Student: The target is a DUF1330 domain-containing protein from Actinomycetes.

Its sequence is: MSKGYVIFTEKISDSDALAAYSAAAVPSVIAAGGTAIIAGPPHLVAEGNWHGDITVVLEFESVATANAWYTGPDYQAVIAQRHEAATSNVVILEGFTPPTLA

The starting nanobody is: EVQLQASGGGLVQAGGSLRLSCAASRSIDDFLSLGWYRQAPGKQRELVASIIIGELKNYPDSVKGRFAISRDNAENTVYLQMNSLKPEDTAVYYCNTRGFNGEQFWGQGTQVTVSS

Computed backbone of the complex, before any changes:
Amino acid sequence: MSKGYVIFTEKISDSDALAAYSAAAVPSVIAAGGTAIIAGPPHLVAEGNWHGDITVVLEFESVATANAWYTGPDYQAVIAQRHEAATSNVVILEGFTPPTLA
Amino acid sequence: EVQLQASGGGLVQAGGSLRLSCAASRSIDDFLSLGWYRQAPGKQRELVASIIIGELKNYPDSVKGRFAISRDNAENTVYLQMNSLKPEDTAVYYCNTRGFNGEQFWGQGTQVTVSS
């Protein structure tokens, strides 16, 4: 089963508020079985324009789980805090299932 | 600016354990991520453990189950407990912080040498 990913690019207006939002959101990520695999500024913007001061990538067991987390009541209860702290682009993507040699 | 001081490295036999410490010059409550990286001669620096968004822990498969990251906010210190050490764990280990404001800081490295 392919993993599900949620990618945030965040143009930060209030970094203390963003930290508070993150602390409030983390329990919902854990409850959904998610983890963060990327969190930080771009190392290099090699070409084009990159939105945001930081990029966060969350990984879930499937795209269905990622979508259920994002639309679910626990996460939605705190989403306004993110909107007050940052302007974000958010996308949900399905990962590739690597080919198996079985 | 954040000053990071890594310590606890040394020589240990395979199968042994070490605990690395990284003392930060200011509070570690507000970091986006806290992490440990390692670099062996001739290789790229690689992540070995991180605490992301306050509580989410991440480990590569090569150390999962053997290494554990933790923190003590009262001491502003991040730890890496390394168990069941193997010769391939030999490297210079660095600690790193990334803030919600986009800033990133690195500590000086501490050498870990695992002999067979």
């Amino acid at each position: 089963m392919s993993k599900g990913y949620v990618i945030f690019t965040e143009k930060i207006s209030d970094s203390d508020a963003l930290a508070a939002y993150s602390a409030a959101a983390v329990p919902s990520v854990i409850a959904a079985g998610g983890t963060a695999i990327i969190a930080g500024p771009p190392h290099l913007v090699a070409e084009g324009n990159w939105h945001g001061d930081i990029t966060v990538v969350l990984e879930f067991e499937s795209v269905a789980t990622a979508n259920a987390w994002y639309t679910g009541p626990d996460y939605q209860a705190v989403i306004a805090q993110r909107h007050e702290a940052a302007t974000s682009n958010v996308v949900i993507l399905e990962g590739f299932t690597p080919p198996t040699l079985a | 600016e954040v000053q990071l001081q890594a310590s606890g490295g040394g020589l240990v036999q395979a199968g042994g354990s070490l605990r690395l410490s990284c003392a930060a010059s200011r509070s570690i409550d507000d970091f986006l991520s806290l992490g440990w990286y390692r670099q062996a001669p001739g290789k790229q620096r690689e992540l070995v453990a991180s605490i992301i968004i306050g509580e989410l822990k991440n480990y590569p498969d090569s150390v999962k189950g053997r290494f554990a990251i933790s923190r003590d906010n009262a001491e502003n210190t991040v730890y890496l407990q390394m168990n069941s050490l193997k010769p391939e764990d030999t490297a210079v280990y660095y600690c790193n912080t990334r803030g919600f404001n986009g800033e990133q800081f690195w500590g000086q490295g501490t050498q870990v040498t695992v002999s067979s």

Tutor: The structures and binding effects we discuss are plausible, but all are computed rather than measured.

Student: What does L32F do in the binder's CDR1?

Tutor: It makes a poorer predicted binder. L32 rests against the target's A39 and I54, nonpolar strand residues that suit leucine. The variant cannot be placed reliably on the target, so there are no new contacts to explain the result. L32 stays.

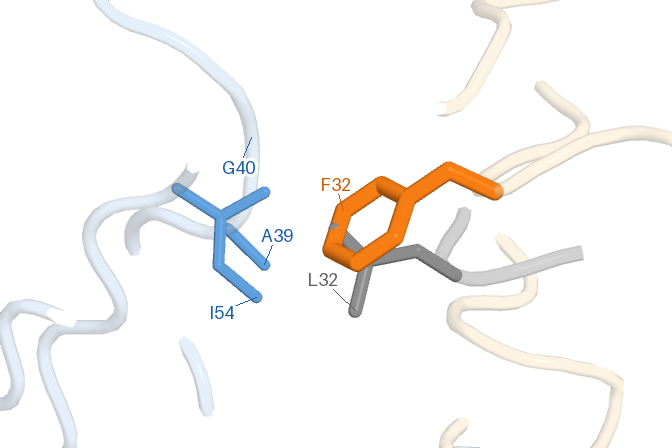
L32F beside target A39, G40 and I54, with the old side chain gray, the new one orange and target residues blue. In every panel, a dashed line is a polar contact in that particular model; a bond that most other predictions lack is treated as absent in the text.

Student: What about S33Y in CDR1 together with G102R in CDR3?

Tutor: The pair ranks worse than the parent. Neither S33 nor G102 makes steady contact with the target, and with the larger side chains the binding geometry is uncertain. Either substitution could be responsible, and neither is kept.

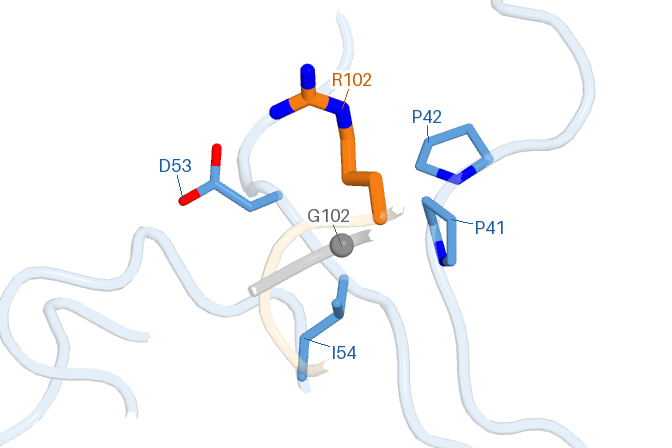
G102R near target P41, P42, D53 and I54, with the variant laid onto the parent's pose.

Student: How does I53F in CDR2 fare?

Tutor: It is predicted to bind better. I53 touches the target's helix residues S22 and V26. Phenylalanine keeps both and also reaches A36 and V56 on the target's strands, so the ring probably fills nonpolar space between helix and sheet. This variant becomes the parent.

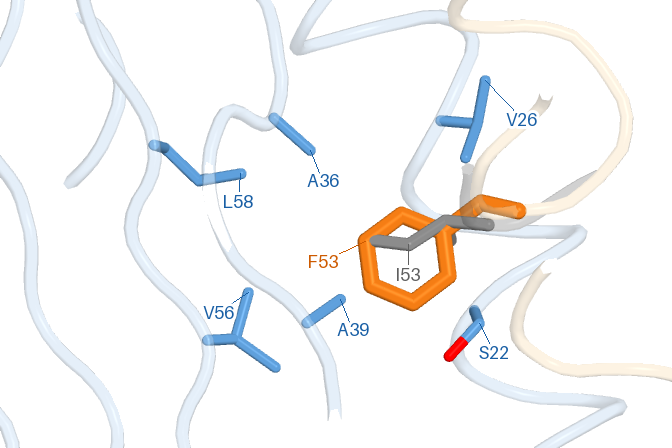
I53F among target S22, V26, A36, A39 and V56.

Student: And N101D in CDR3?

Tutor: The ranking is essentially unchanged. Neither asparagine nor aspartate holds a lasting contact with the target, which may be why the added charge matters little. A hydrogen bond from binder R98 to the backbone of target A39 disappears without evident cost. The parent keeps N101.

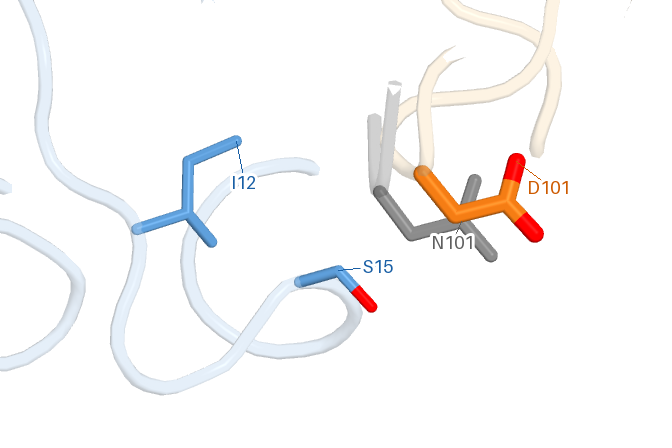
N101D with target I12 and S15.

Student: What happens next door with F100I?

Tutor: The modelled interaction gets weaker. F100 lies against L18, A19 and S22 on the target's helix, whereas isoleucine touches I12 instead. Binder F53 gains target A39, but R98 loses its hydrogen bond to that residue. A shorter, branched side chain seems unable to cover the helix as the ring does, and F100 stays.

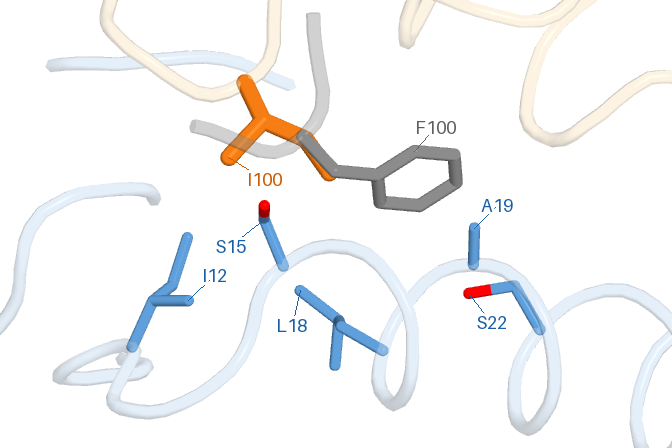
F100I with target I12, L18, A19 and S22.

Student: Suppose CDR3 takes both F100W and G102F.

Tutor: That variant is a far better predicted binder. W100 meets the same target residues, L18, A19 and S22, with a broader ring system. G102 only grazes target P41, while F102 settles against P41, D53 and I54. Again binder F53 gains A39 and R98 loses its hydrogen bond. More buried surface is a likely explanation, though the credit cannot be divided here. Both substitutions enter the parent.

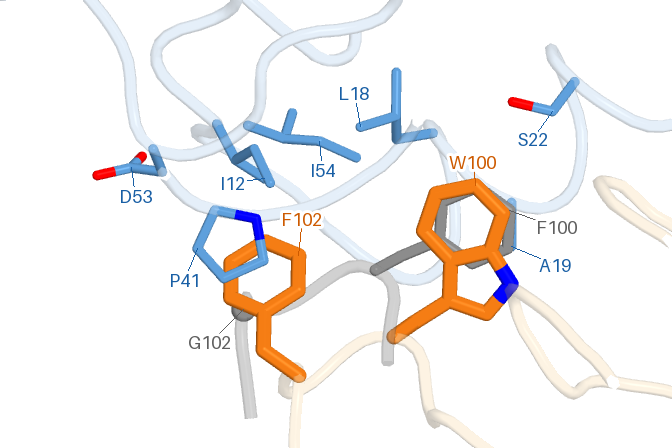
F100W and G102F with target L18, A19, S22, P41, D53 and I54.

Student: What do F53W and L56F do together in CDR2?

Tutor: They are predicted to weaken binding greatly. In the parent, F53 contacts target S22, V26, A39 and V56, and L56 contacts V26, V29, I30 and A36. In the variant the binder shifts: W53 takes over the patch L56 occupied, plus T35, leaving F56 only I30.

Binder L32, I52 and E55 lose their respective contacts with A39, A36 and V26. W100 gains target A23 and V26, and N101 forms a hydrogen bond to S15, but these apparently do not compensate. The enlarged side chains may compete for one patch. Neither is kept.

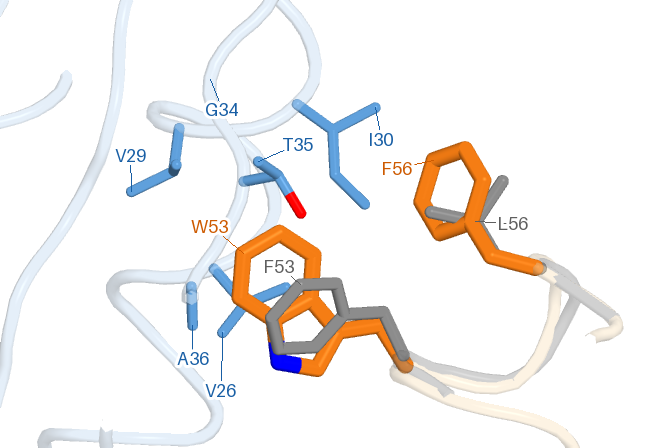
F53W and L56F with target V26, V29, I30, T35 and A36, with the parent laid onto the new pose.

Student: How about I52V with L56M in the same loop?

Tutor: This ranks far worse. I52 sits against target A36, which the shorter valine hardly reaches. M56 touches T35 in place of leucine's V26, V29, I30 and A36, and the backbone of binder K57 loses its hydrogen bond to T35. Uncovering that nonpolar patch plausibly hurts, though each substitution's share is unknown. The parent stands.

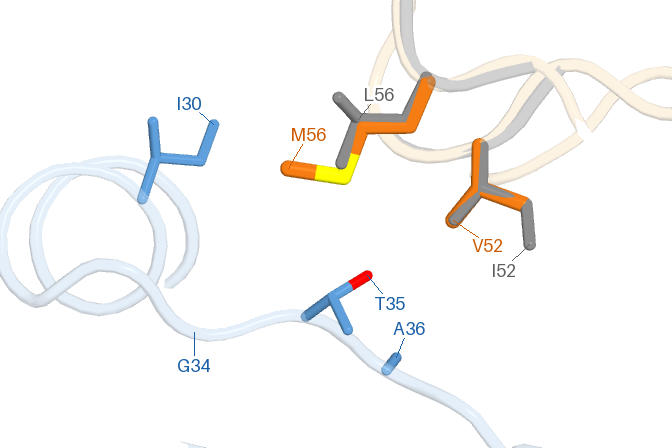
I52V and L56M with target I30, G34, T35 and A36, with the parent laid onto the new pose.

Student: What is the prediction for L32D in CDR1?

Tutor: It is a much poorer predicted binder. Leucine's neighbours are target A39 and I54, and no dependable arrangement emerges for the aspartate variant. Burying a charge beside nonpolar groups would be costly, but that is an inference from chemistry alone. Leucine remains.

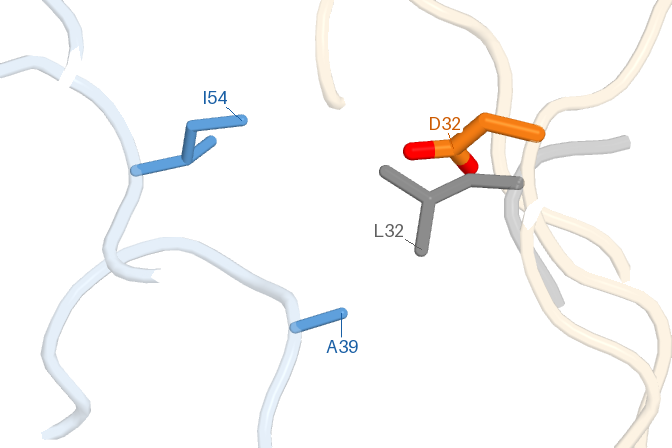
L32D beside target A39 and I54.

Student: And F53L in CDR2?

Tutor: It is predicted to bind worse. Of the ring's packing partners, target S22, V26, A39 and V56, leucine retains only A39, although its backbone makes a hydrogen bond to S22. Binder E55 also loses V26. Like isoleucine, leucine seems too small to span this space, so F53 stays.

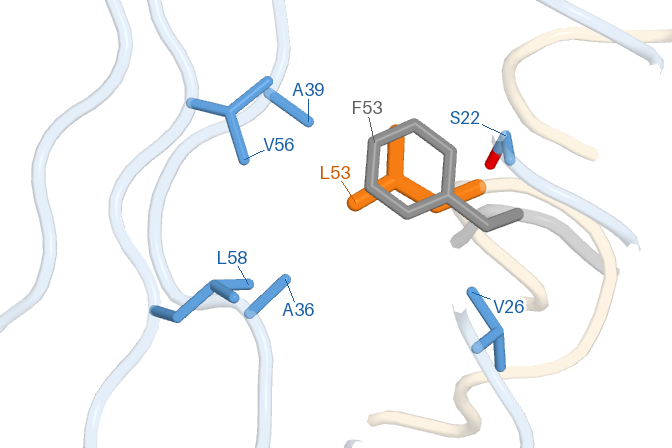
F53L among target S22, V26, A36, A39 and V56.

Student: What if F53L is combined with W100F?

Tutor: The modelled interaction gets much weaker. The parent's F53 bridges helix and sheet, and W100 covers target L18, A19 and S22, but the variant's placement is too uncertain to compare contacts. The drop exceeds that for F53L alone, suggesting that tryptophan contributes more than phenylalanine at 100, at least alongside L53. Both substitutions are dropped.

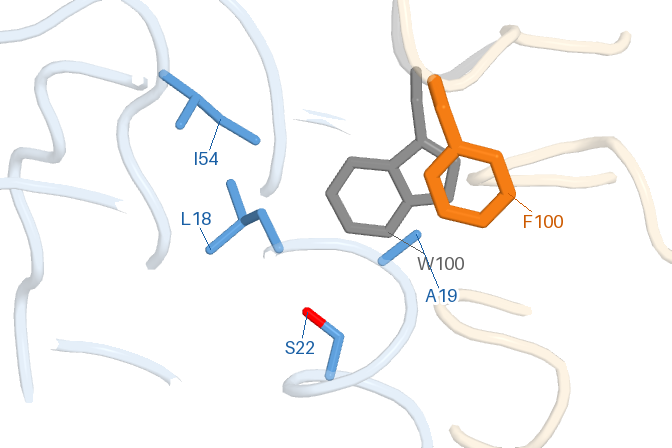
W100F near target L18, A19, S22 and I54, with the variant laid onto the parent's pose.

Student: How does L32Y in CDR1 compare?

Tutor: It ranks about level with the parent. Tyrosine preserves leucine's contacts with target A39 and I54 and adds a hydrogen bond to the A39 backbone, while binder F102 gains I12. These additions bring no clear benefit, so L32 is retained. A ring can evidently fit here, and size alone is unlikely to explain L32F, which had a different parent.

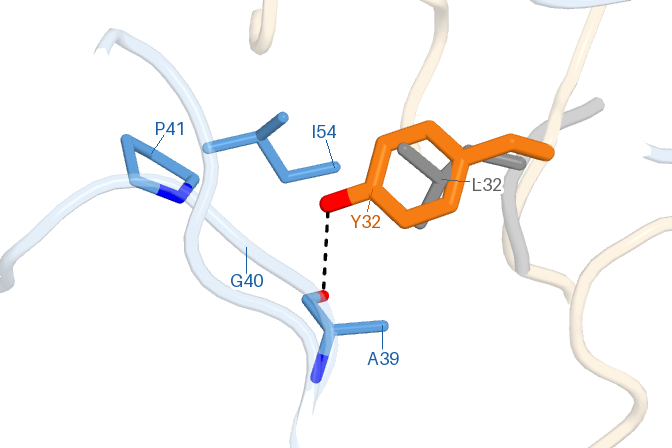
L32Y beside target A39, G40, P41 and I54.

Student: What does L56F do by itself?

Tutor: It is predicted to strengthen binding greatly. Phenylalanine keeps leucine's target partners V26, V29, I30 and A36 and adds T35. Binder I52 now reaches I37 and I38, and E55 reaches I30. F53 gives up S22 and K57 loses its backbone hydrogen bond to T35, but fuller nonpolar packing appears to outweigh both.

This same substitution ranked far worse when paired with F53W, which points to W53, alone or crowding F56, as the trouble there. L56F joins the parent.

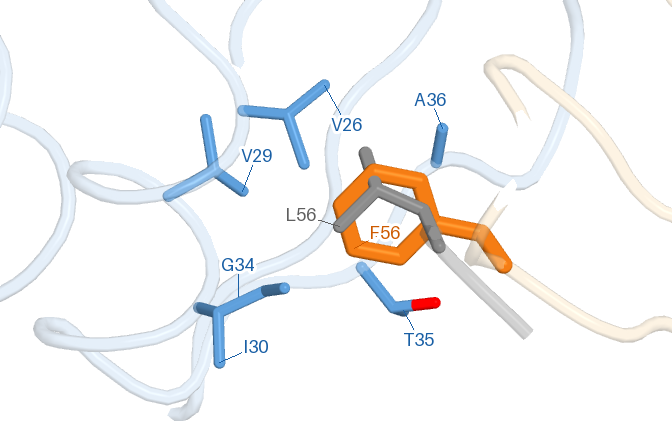
L56F with target V26, V29, I30, T35 and A36.

Student: What about F102W in CDR3?

Tutor: That variant ranks far worse. Both rings touch target I12, P41, D53 and I54, and the only contact lost is between binder L32 and target I54. The larger ring may disturb that neighbouring fit, but the contacts do not readily explain so large a drop. F102 stays.

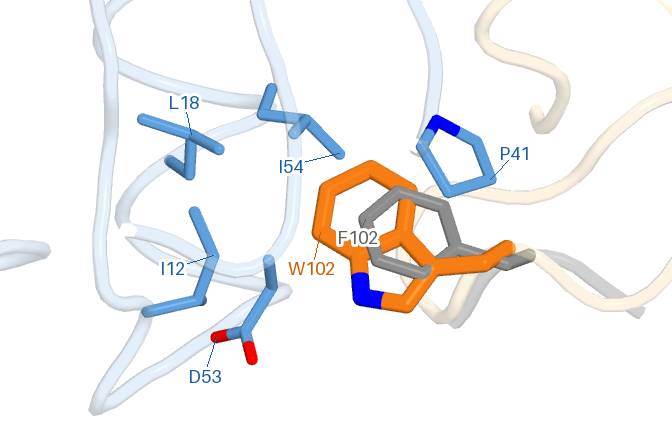
F102W with target I12, P41, D53 and I54.

Student: How do E55A and F56L in CDR2 fare together?

Tutor: The variant is predicted to bind much worse. E55 lies along target V26 and I30, presumably through the carbon part of its side chain, and alanine scarcely reaches them. L56 keeps V26, V29 and I30 but lacks the ring's contacts with T35 and A36. Binder I52 loses I37 and I38, F53 trades A36 for S22 and V26, and K57 regains its hydrogen bond.

Reversing L56F probably costs a good deal, but the effect of E55A is not isolated. Neither is carried forward.

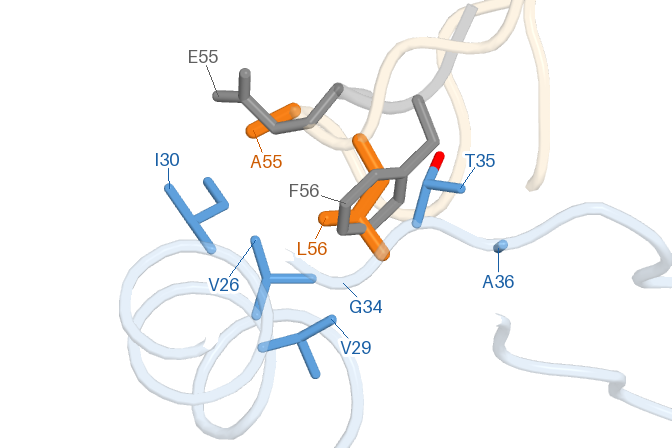
E55A and F56L with target V26, V29, I30, T35 and A36.

Student: And W100L in CDR3?

Tutor: The modelled interaction becomes far weaker. Leucine still meets target L18 and A19 but misses S22, which binder F53 picks up instead. Together with F100I, this suggests that the helix surface is better covered by a broad aromatic side chain. W100 is kept.

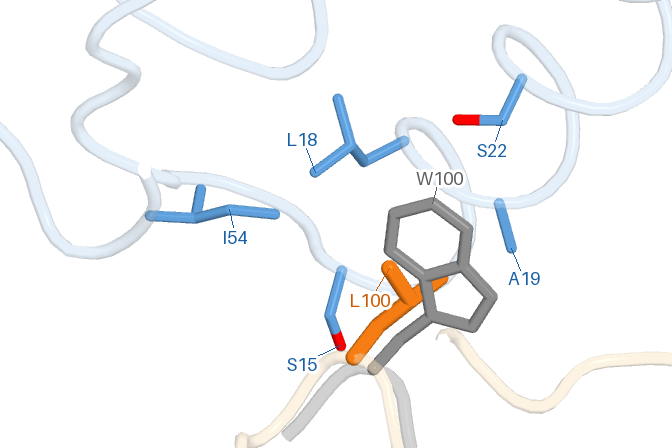
W100L with target L18, A19 and S22.

Student: Which design is best overall?

Tutor: The one carrying I53F, L56F, F100W and G102F. It is a far better predicted binder than the start, and its interface is modelled with confidence.

Its sequence is: EVQLQASGGGLVQAGGSLRLSCAASRSIDDFLSLGWYRQAPGKQRELVASIIFGEFKNYPDSVKGRFAISRDNAENTVYLQMNSLKPEDTAVYYCNTRGWNFEQFWGQGTQVTVSS

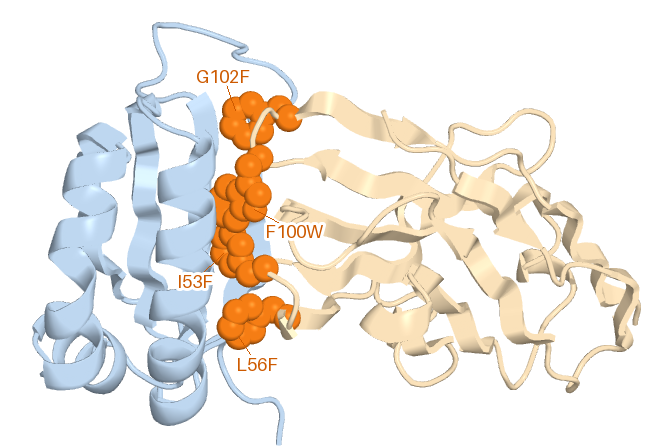
The final complex, with the target pale blue, the binder pale orange and the side chains that differ from the start as orange spheres.

Student: So what does this target want from a binder?

Tutor: The predictions favor aromatic side chains, sized to each site, over a largely nonpolar surface of helix and strands. In CDR2, they favor phenylalanine at 53, against target A36, A39 and V56, and at 56, against V26, V29, I30, T35 and A36. In CDR3, they favor tryptophan at 100, over target L18, A19 and S22, and phenylalanine at 102, against I12, P41, D53 and I54.

Around these, binder I52 follows the target strand from A36 to I38, E55 leans on V26 and I30, N58 hydrogen bonds to the A36 backbone, and R98 touches P41. Leucine and tyrosine rank alike at binder position 32.

The predictions argue against smaller aliphatic residues at 53, 56 and 100, and against aspartate at 32, where phenylalanine also ranked worse in the starting design. Extra bulk has limits too: tryptophan is favored at 100, but disfavored at 102 and, alongside F56, at 53.